A notebook on a nanobody against a phage baseplate plug family protein

The most distinctive residue of this site is a glutamate on an exposed strand, followed directly by a second glutamate and then a phenylalanine, so negative charge and a greasy ring sit side by side. The target is a phage baseplate plug family protein from Parasutterella, and the sequence used may be one domain of it. The binder is a nanobody. Structures and outcomes alike are computed predictions; nothing here is measured.

Target sequence: MKTYEIPLNSFAEEFNVEIQGVNYLLRTKWNEPLQEWTLDIGRSENDWLIRNLALVAGENLLQQYEHLKLGFGLIVVTDGDEKADPTETNLGTDSHLIVVTND

Starting nanobody: QVQLQESGGGLVQAGGSLRLSCAASAALSSFDNMGWYRQAPGKERAAAAAAYSDGRTAAADSVKGRFTISRDNAKNTVYLQMNSLKPEDTAVYYCAAFLKGSPAYWYWGQGTQVTVSS

Predicted starting complex, target first:
């Protein structure tokens, strides 16, 4: 099992990242009504695979998406309190998005 | 090991401009994310602007339209052009770069002070 971090910031952003040789487009947003960060995962701006995935600490965020056969998991880990969800201001600094692979 | 060196901070009147520079000891293409972060007295460090390897950029709402991040790959340097400065922009500004790996690692500069007087 290998892990590595996808760097995020506490503002809306959209960027490409390579995971296991495959390019993905990631987009984050703060959802003000729900008080949570969300993540969209796609192959391009015209091919979104997952929308509005809540960035919350704990179990693999992609557990319900195994049918997509992405081949990796995503977890959120917060410094000092691994069960704490990201806040509006600490995503990327204290709360980290971690890719988990079985390599 | 990557080293980042900030420069260009200083004292400026409100409404003025400054350009911060961050020289990296490695090619800028080595980083998934490079950006400018700031920490005002008594506050937590916060991201101000970020640049990505695909050419996209992003910025905090508080600085959108006023701050522009850019890069010069030939000089391994990232810039932050700060216009229309306000007293609330007063902070220590840090350049940071993220190298993907196992373990992943953030590289930080030592910071440069920006003070905006009213």
């Amino acid at each position: 099992m290998k892990t590595y971090e996808i760097p995020l910031n506490s503002f809306a952003e959209e960027f490409n990242v390579e995971i296991q040789g495959v390019n993905y487009l990631l987009r984050t947003k703060w959802n003000e009504p729900l008080q949570e960060w969300t993540l969209d995962i796609g192959r391009s701006e015209n091919d979104w695979l997952i929308r509005n995935l809540a960035l919350v600490a704990g179990e693999n965020l992609l557990q319900q998406y195994e049918h997509l056969k992405l081949g990796f998991g995503l977890i959120v880990v917060t410094d000092g309190d691994e069960k704490a969800d990201p806040t509006e201001t600490n995503l990327g600094t204290d709360s980290h998005l971690i890719v988990v692979t079985n390599d | 090991q990557v080293q980042l060196q900030e420069s260009g901070g200083g004292l400026v009147q409100a409404g003025g401009s400054l350009r911060l520079s961050c020289a990296a000891s490695a090619a800028l293409s080595s980083f998934d994310n490079m950006g400018w972060y700031r920490q005002a007295p008594g506050k937590e460090r916060a991201a101000a602007a970020a640049a990505y390897s695909d050419g996209r950029t992003a910025a905090a709402d508080s600085v959108k339209g006023r701050f522009t991040i850019s890069r010069d790959n030939a000089k391994n340097t990232v810039y932050l052009q700060m216009n229309s400065l306000k007293p609330e922009d007063t902070a220590v500004y840090y350049c940071a770069a993220f190298l993907k790996g196992s373990p992943a690692y953030w590289y930080w500069g030592q910071g440069t002070q920006v003070t905006v007087s009213s």

Numbering runs straight along each chain, not by an antibody scheme. The glutamates are the target's E13 and E14, and the ring is F15. Nearby lie the target's P7, N9 and F11, with E5 on a neighboring strand. In the starting model, the binder's second loop covers the acidic stretch: Y52 reaches E13 and F15, D54 hydrogen-bonds to N16, and R56 pairs with E14 and E45. N33 in the first loop and F98 and W106 in the third gather around P7, while the small A47, A50 and A58 lie against F11. Each round tries one or more changes on the running best, which at first is this starting design.

The first round changes Y to P at position 52, in the binder's second loop. The tyrosine hydrogen-bonds to the target's E13 and rests against E13 and F15. The variant scores far below the running best, which stays as it is. The model no longer settles on a trustworthy binding arrangement, so no new contacts can be read. Proline is smaller and has no hydroxyl or aromatic ring, which probably costs the contacts with E13 and F15.

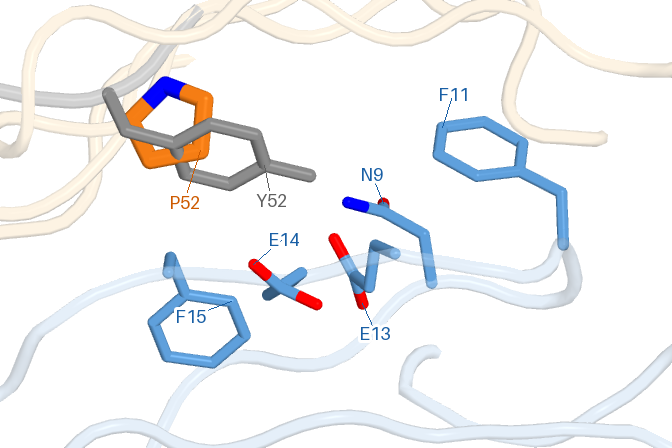
Y to P at position 52, laid onto the earlier design's pose, with the old side chain gray, the new one orange and the target's N9, F11, E13, E14 and F15 blue. The close-ups each come from a single predicted structure, whose polar contacts are dashed; only those that persist from model to model count as bonds in the text.

The next round changes F to N at position 98, in the third loop, where the phenylalanine lies against the target's E5 and P7. The predicted effect is strongly negative, and F98 stays. Again the placement of the binder is too uncertain to read contacts from. A likely reason is that asparagine swaps a large nonpolar ring for a small polar group beside a proline.

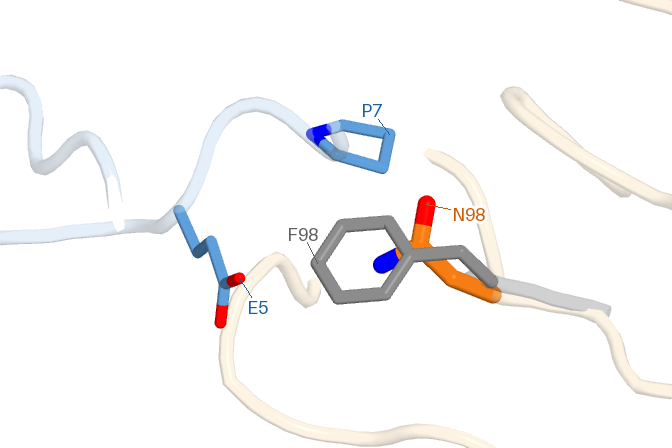
F to N at position 98, laid onto the earlier design's pose, with the target's E5 and P7.

Now F to N at position 98 comes together with W to F at position 106, also in the third loop. F98 covers E5 and P7, and W106 covers P7 as well. The pair scores below the running best and is dropped. Neither new residue holds a lasting contact with the target, and N33 and A50 lose their hold on P7 and F11. The likely cause is less nonpolar cover over P7, though the share of each change can't be separated.

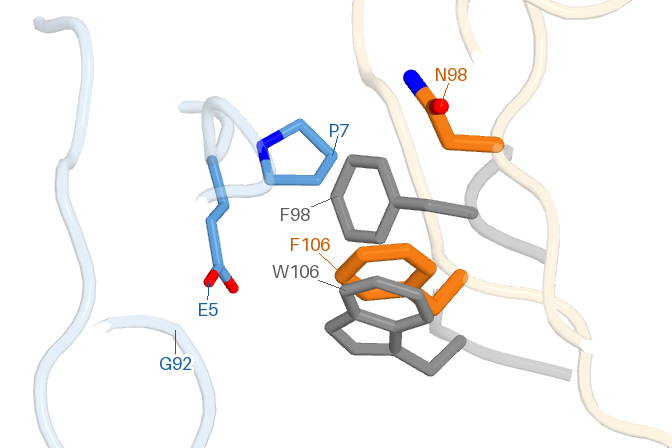
F to N at position 98 and W to F at position 106, with the target's E5, P7 and G92.

Another round pairs A to S at position 59 with F to L at position 98. A59, in the second loop, only grazes the target's F11, while F98 has its usual place on E5 and P7. The variant scores below the running best, so both original residues remain. The interface can't be modelled with confidence. Leucine is nonpolar but lacks the aromatic ring, which may matter here; the serine change alongside leaves that open.

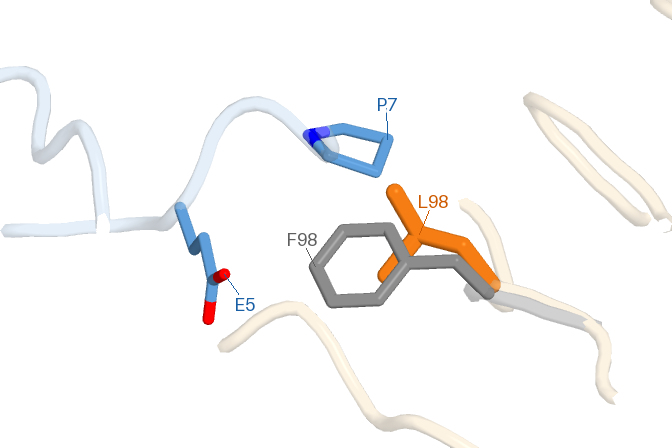
F to L at position 98, laid onto the earlier design's pose, with the target's E5 and P7.

Next come D to R at position 54 and S to N at position 102. D54 hydrogen-bonds to the target's N16, both to its side chain and to its backbone, and S102, in the third loop, hydrogen-bonds to the backbone of T3. The double change scores far below the running best and is not kept. No reliable pose emerges. Arginine is larger and reverses the charge at 54, so the bonds to N16 are probably lost, but the asparagine could contribute.

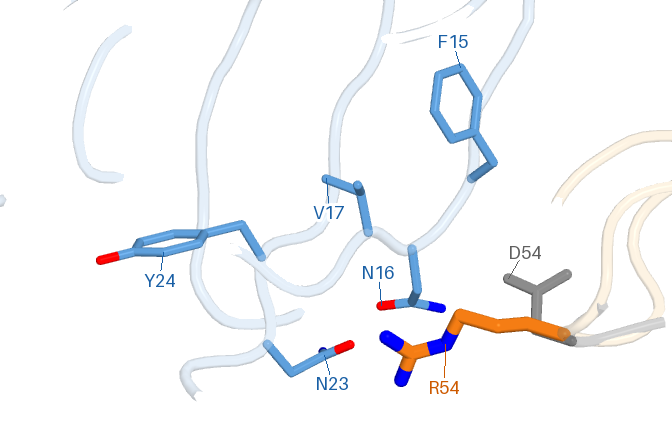
D to R at position 54, laid onto the earlier design's pose, with the target's F15, N16, V17, N23 and Y24.

Position 52 returns with Y to S, against the same tyrosine contacts to E13 and F15. The predicted effect is negative, and large; Y52 stays. The model can't place this variant dependably either. Serine keeps a hydroxyl but is much smaller and has no ring, so it probably can't cover F15 as tyrosine does.

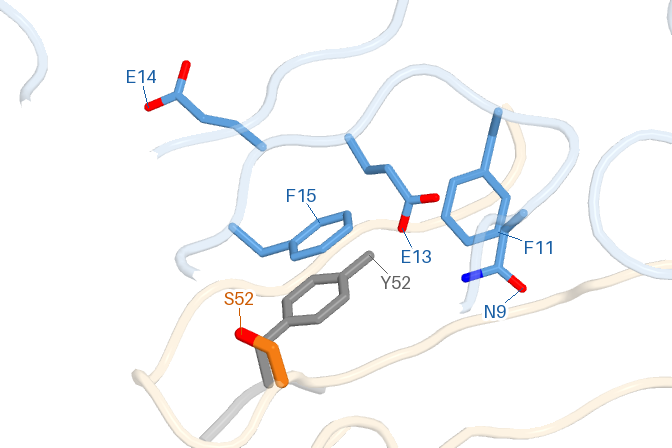
Y to S at position 52, laid onto the earlier design's pose, with the target's N9, F11, E13, E14 and F15.

In the following round, D to M at position 54 joins K to Y at position 100. D54 holds N16 as before, while K100, in the third loop, has no lasting contact with the target. The pair falls far below the running best and is set aside. Its binding arrangement is unreliable, so contacts give no guide. Methionine's nonpolar side chain can't replace the aspartate's hydrogen bonds, a plausible reason, though the tyrosine's effect is not isolated.

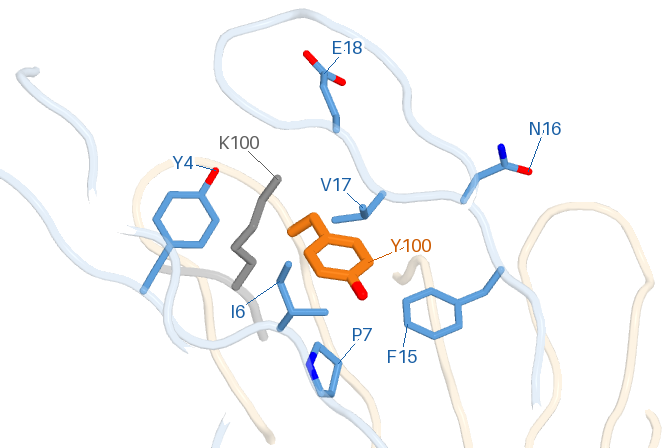
K to Y at position 100, with the target's Y4, I6, P7, F15, N16, V17 and E18.

The next pair is R to K at position 56 and K to A at position 100. R56, in the second loop, lies along the target's E14 and forms salt bridges with E14 and E45; K100 still touches nothing steadily. The variant scores below the running best, which is unchanged. Yet K56 keeps the contact with E14 and both salt bridges, A100 is as idle as the lysine was, and A60 even gains F11. The contacts don't explain the drop.

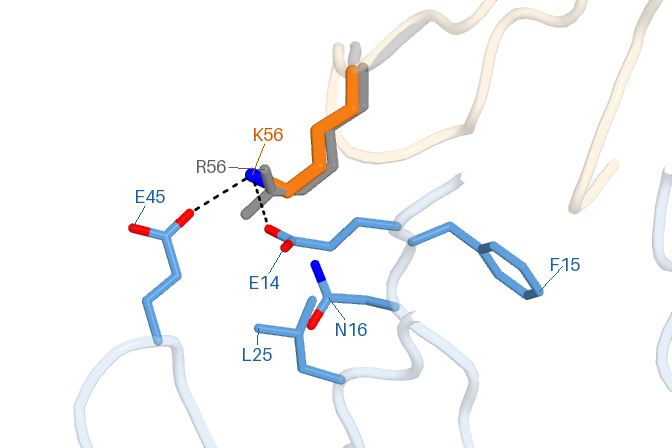
R to K at position 56, with the target's E14, F15, N16, L25 and E45.

This round changes Y to R at position 52 and S to E at position 102. The tyrosine binds E13 and covers F15, and the serine holds the backbone of T3. The pair scores above the running best, so both changes are carried forward. R52 forms a salt bridge with E13, hydrogen-bonds to the backbone of P7 and still covers F15. E102 has no lasting contact, so the bond to T3 is gone. Elsewhere N33 gains a hydrogen bond to N9, E44 gains one to T89, and Y37 meets T93, while A47 leaves N9. Positive charge facing E13 is the likeliest help, but the two changes are never tested apart.

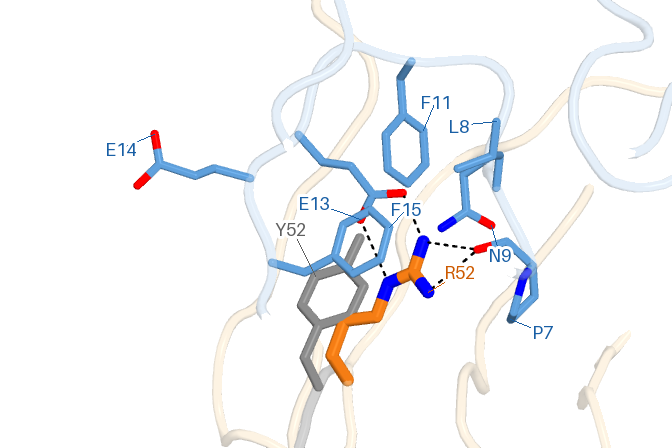
Y to R at position 52, with the target's P7, L8, N9, F11, E13, E14 and F15.

On this new running best, R to P at position 52 is paired with F to S at position 98. R52 now has its contacts with E13, P7 and F15, and F98 keeps E5 and P7. The predicted effect is strongly negative, and neither change is kept. The pose can't be trusted. Proline removes the charge facing E13 and serine removes the ring at P7; either loss could matter.

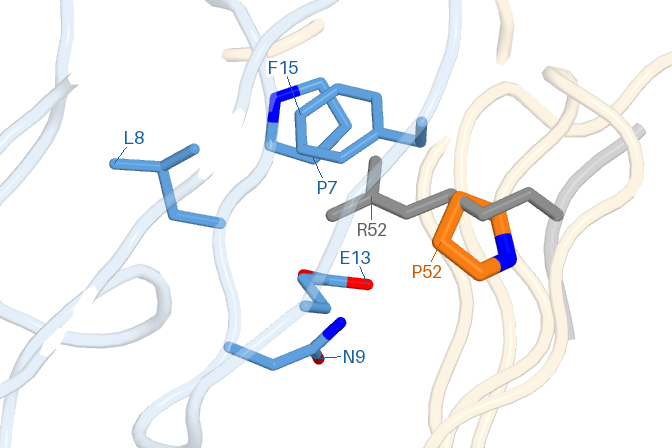
R to P at position 52, laid onto the earlier design's pose, with the target's P7, L8, N9, E13 and F15.

R to K at position 56 is now tried alone. In the running best, R56 rests on E14 and F15 and forms salt bridges with E14 and E45. The variant scores level with the running best, and arginine is retained. K56 keeps only F15 in the model, with both salt bridges missing. Why losing them costs nothing is not clear from the contacts.

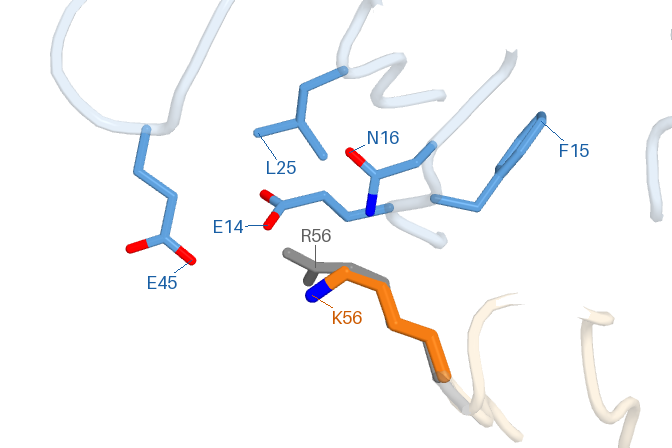
R to K at position 56, with the target's E14, F15, N16, L25 and E45.

Another single change, W to Y at position 106, follows. This tryptophan covers P7, G92 and T93 and hydrogen-bonds to E5 and to the backbone of G92. There is next to no predicted difference, and the tryptophan stays. Y106 keeps only the bond to the backbone of G92, and the neighboring W108 leaves T93. Tyrosine is still aromatic and can hydrogen-bond, which may be why it is tolerated.

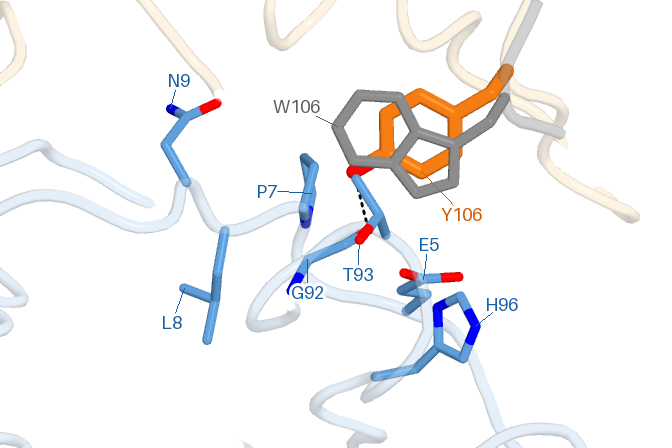
W to Y at position 106, with the target's E5, P7, L8, N9, G92, T93 and H96.

Attention moves to the first loop, with N to V at position 33. The asparagine sits against P7 and hydrogen-bonds to N9. The variant scores above the running best, so V33 is carried forward. It keeps P7 and gives up the bond to N9. A47 returns to N9, while D32 leaves P7, Y37 leaves T93 and W106 loses its bond to E5. A nonpolar side chain probably suits the proline better than a polar one.

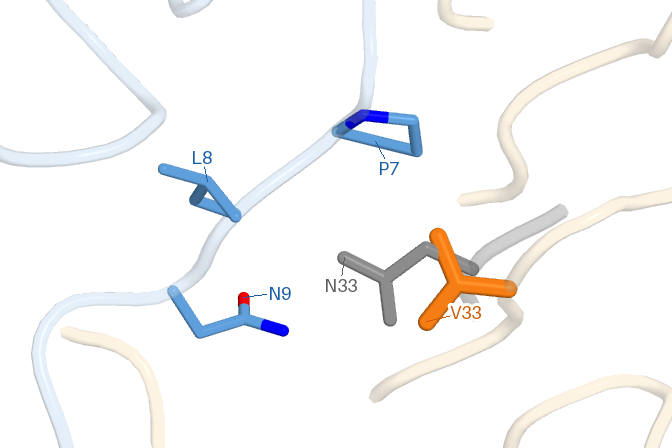
N to V at position 33, with the target's P7, L8 and N9.

W to K at position 106 is next, replacing a tryptophan that now lies on P7. The predicted effect is negative, and W106 is kept. K106 makes only glancing contact with L8, N9, G92 and T93; Y37 regains T93, but A47 loses N9. Lysine has no aromatic ring to cover the proline, a likely reason for the drop.

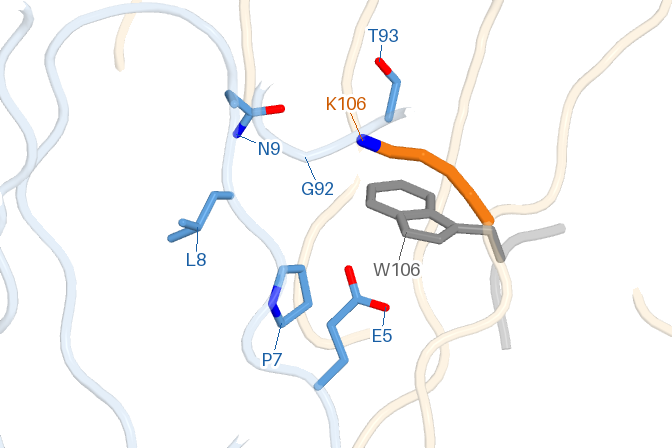
W to K at position 106, with the target's E5, P7, L8, N9, G92 and T93.

R to K at position 52 is then combined with F to L at position 98. The arginine holds E13, P7 and F15; the phenylalanine holds E5 and P7. The pair scores far below the running best and goes no further. The modelled placement is again unreliable. Lysine keeps the positive charge, so charge loss can't be the reason; the missing aromatic ring at 98 may be part of it.

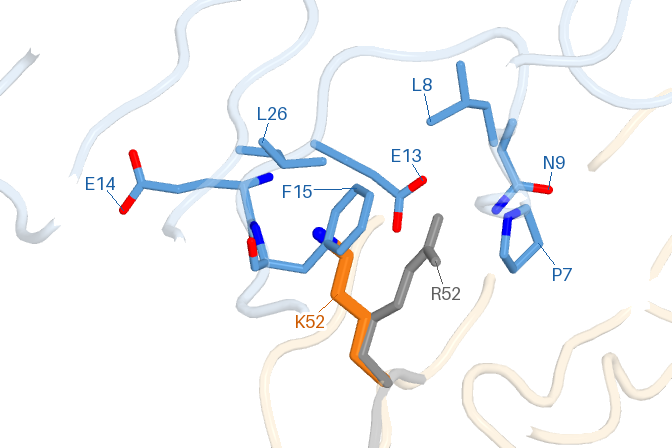
R to K at position 52, laid onto the earlier design's pose, with the target's P7, L8, N9, E13, E14, F15 and L26.

The same R to K at position 52 appears with R to W at position 56, where the arginine rests on E14 and F15 and pairs with E14 and E45. The result is far below the running best, and both arginines remain. No dependable contacts can be read. Tryptophan brings no positive charge to a spot beside two glutamates, which may hurt, but the lysine's part is unknown.

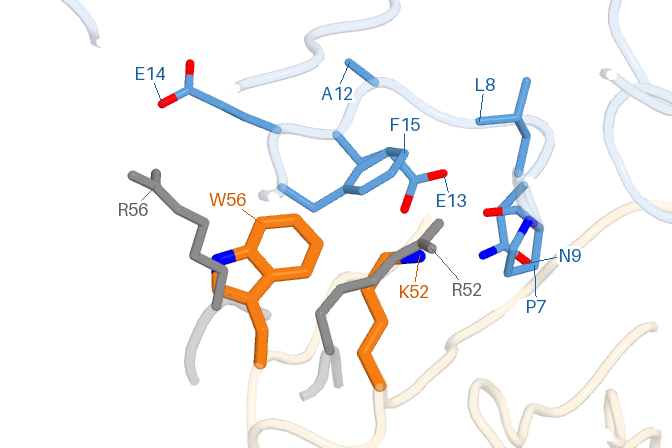
R to K at position 52 and R to W at position 56, with the target's P7, L8, N9, A12, E13, E14 and F15.

Here R to Y at position 52 restores the starting residue, together with F to N at position 98. The contacts at stake are R52 with E13, P7 and F15, and F98 with E5 and P7. The predicted effect is negative and large, so the running best stands. The pose is uncertain once more. Asparagine at 98 was as damaging alone in the starting design, so losing that ring may be enough, though the tyrosine's share stays open.

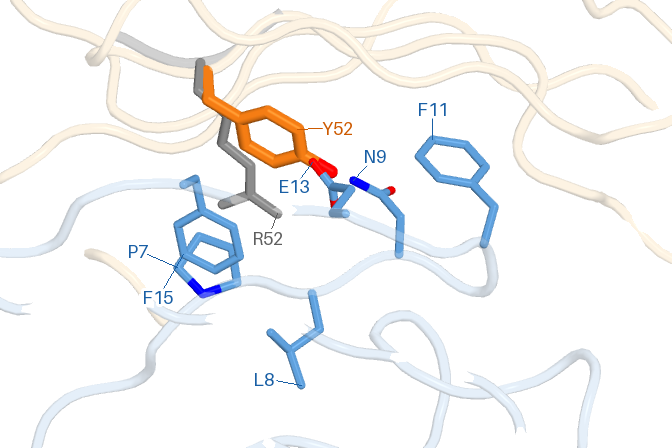
R to Y at position 52, laid onto the earlier design's pose, with the target's P7, L8, N9, F11, E13 and F15.

The overall best is therefore the starting design with V33, R52 and E102. It scores far above the start, and its predicted interface is confident.

Final nanobody: QVQLQESGGGLVQAGGSLRLSCAASAALSSFDVMGWYRQAPGKERAAAAAARSDGRTAAADSVKGRFTISRDNAKNTVYLQMNSLKPEDTAVYYCAAFLKGEPAYWYWGQGTQVTVSS

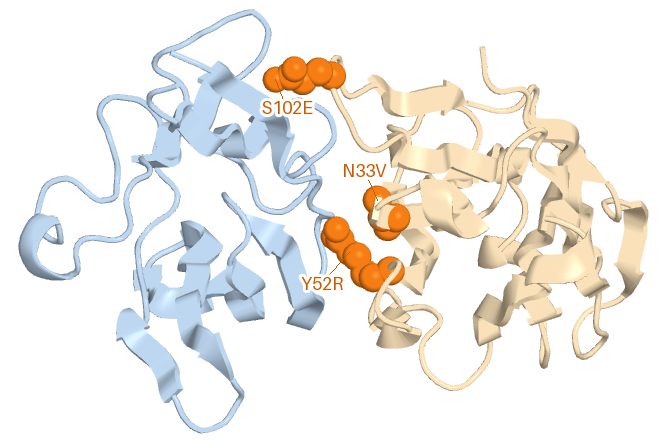
The whole final complex, with the target pale blue, the binder pale orange and the side chains that differ from the start as orange spheres.

What the predictions favor against this target is nonpolar cover over P7 and F11 beside positive charge on the glutamates. Near P7, position 33 does better with valine than asparagine. Position 98 seems to want phenylalanine: asparagine alone is strongly unfavorable, while leucine and serine fail only in company. Position 106 accepts tryptophan or tyrosine, and lysine there is best avoided. Position 52 should reach both E13 and F15. Arginine does so in the best design, although its gain arrived with glutamate at 102, and proline and serine are poor replacements for the original tyrosine. Lysine at 52 fails only alongside other changes, so it remains unsettled. Aspartate at 54 looks worth keeping for N16, though its replacements were never tried alone. At 56, arginine or lysine seems workable facing E14 and E45, while tryptophan is doubtful. The small alanines at 47, 50 and 58 lie close to F11 in the final model, but no round tests them.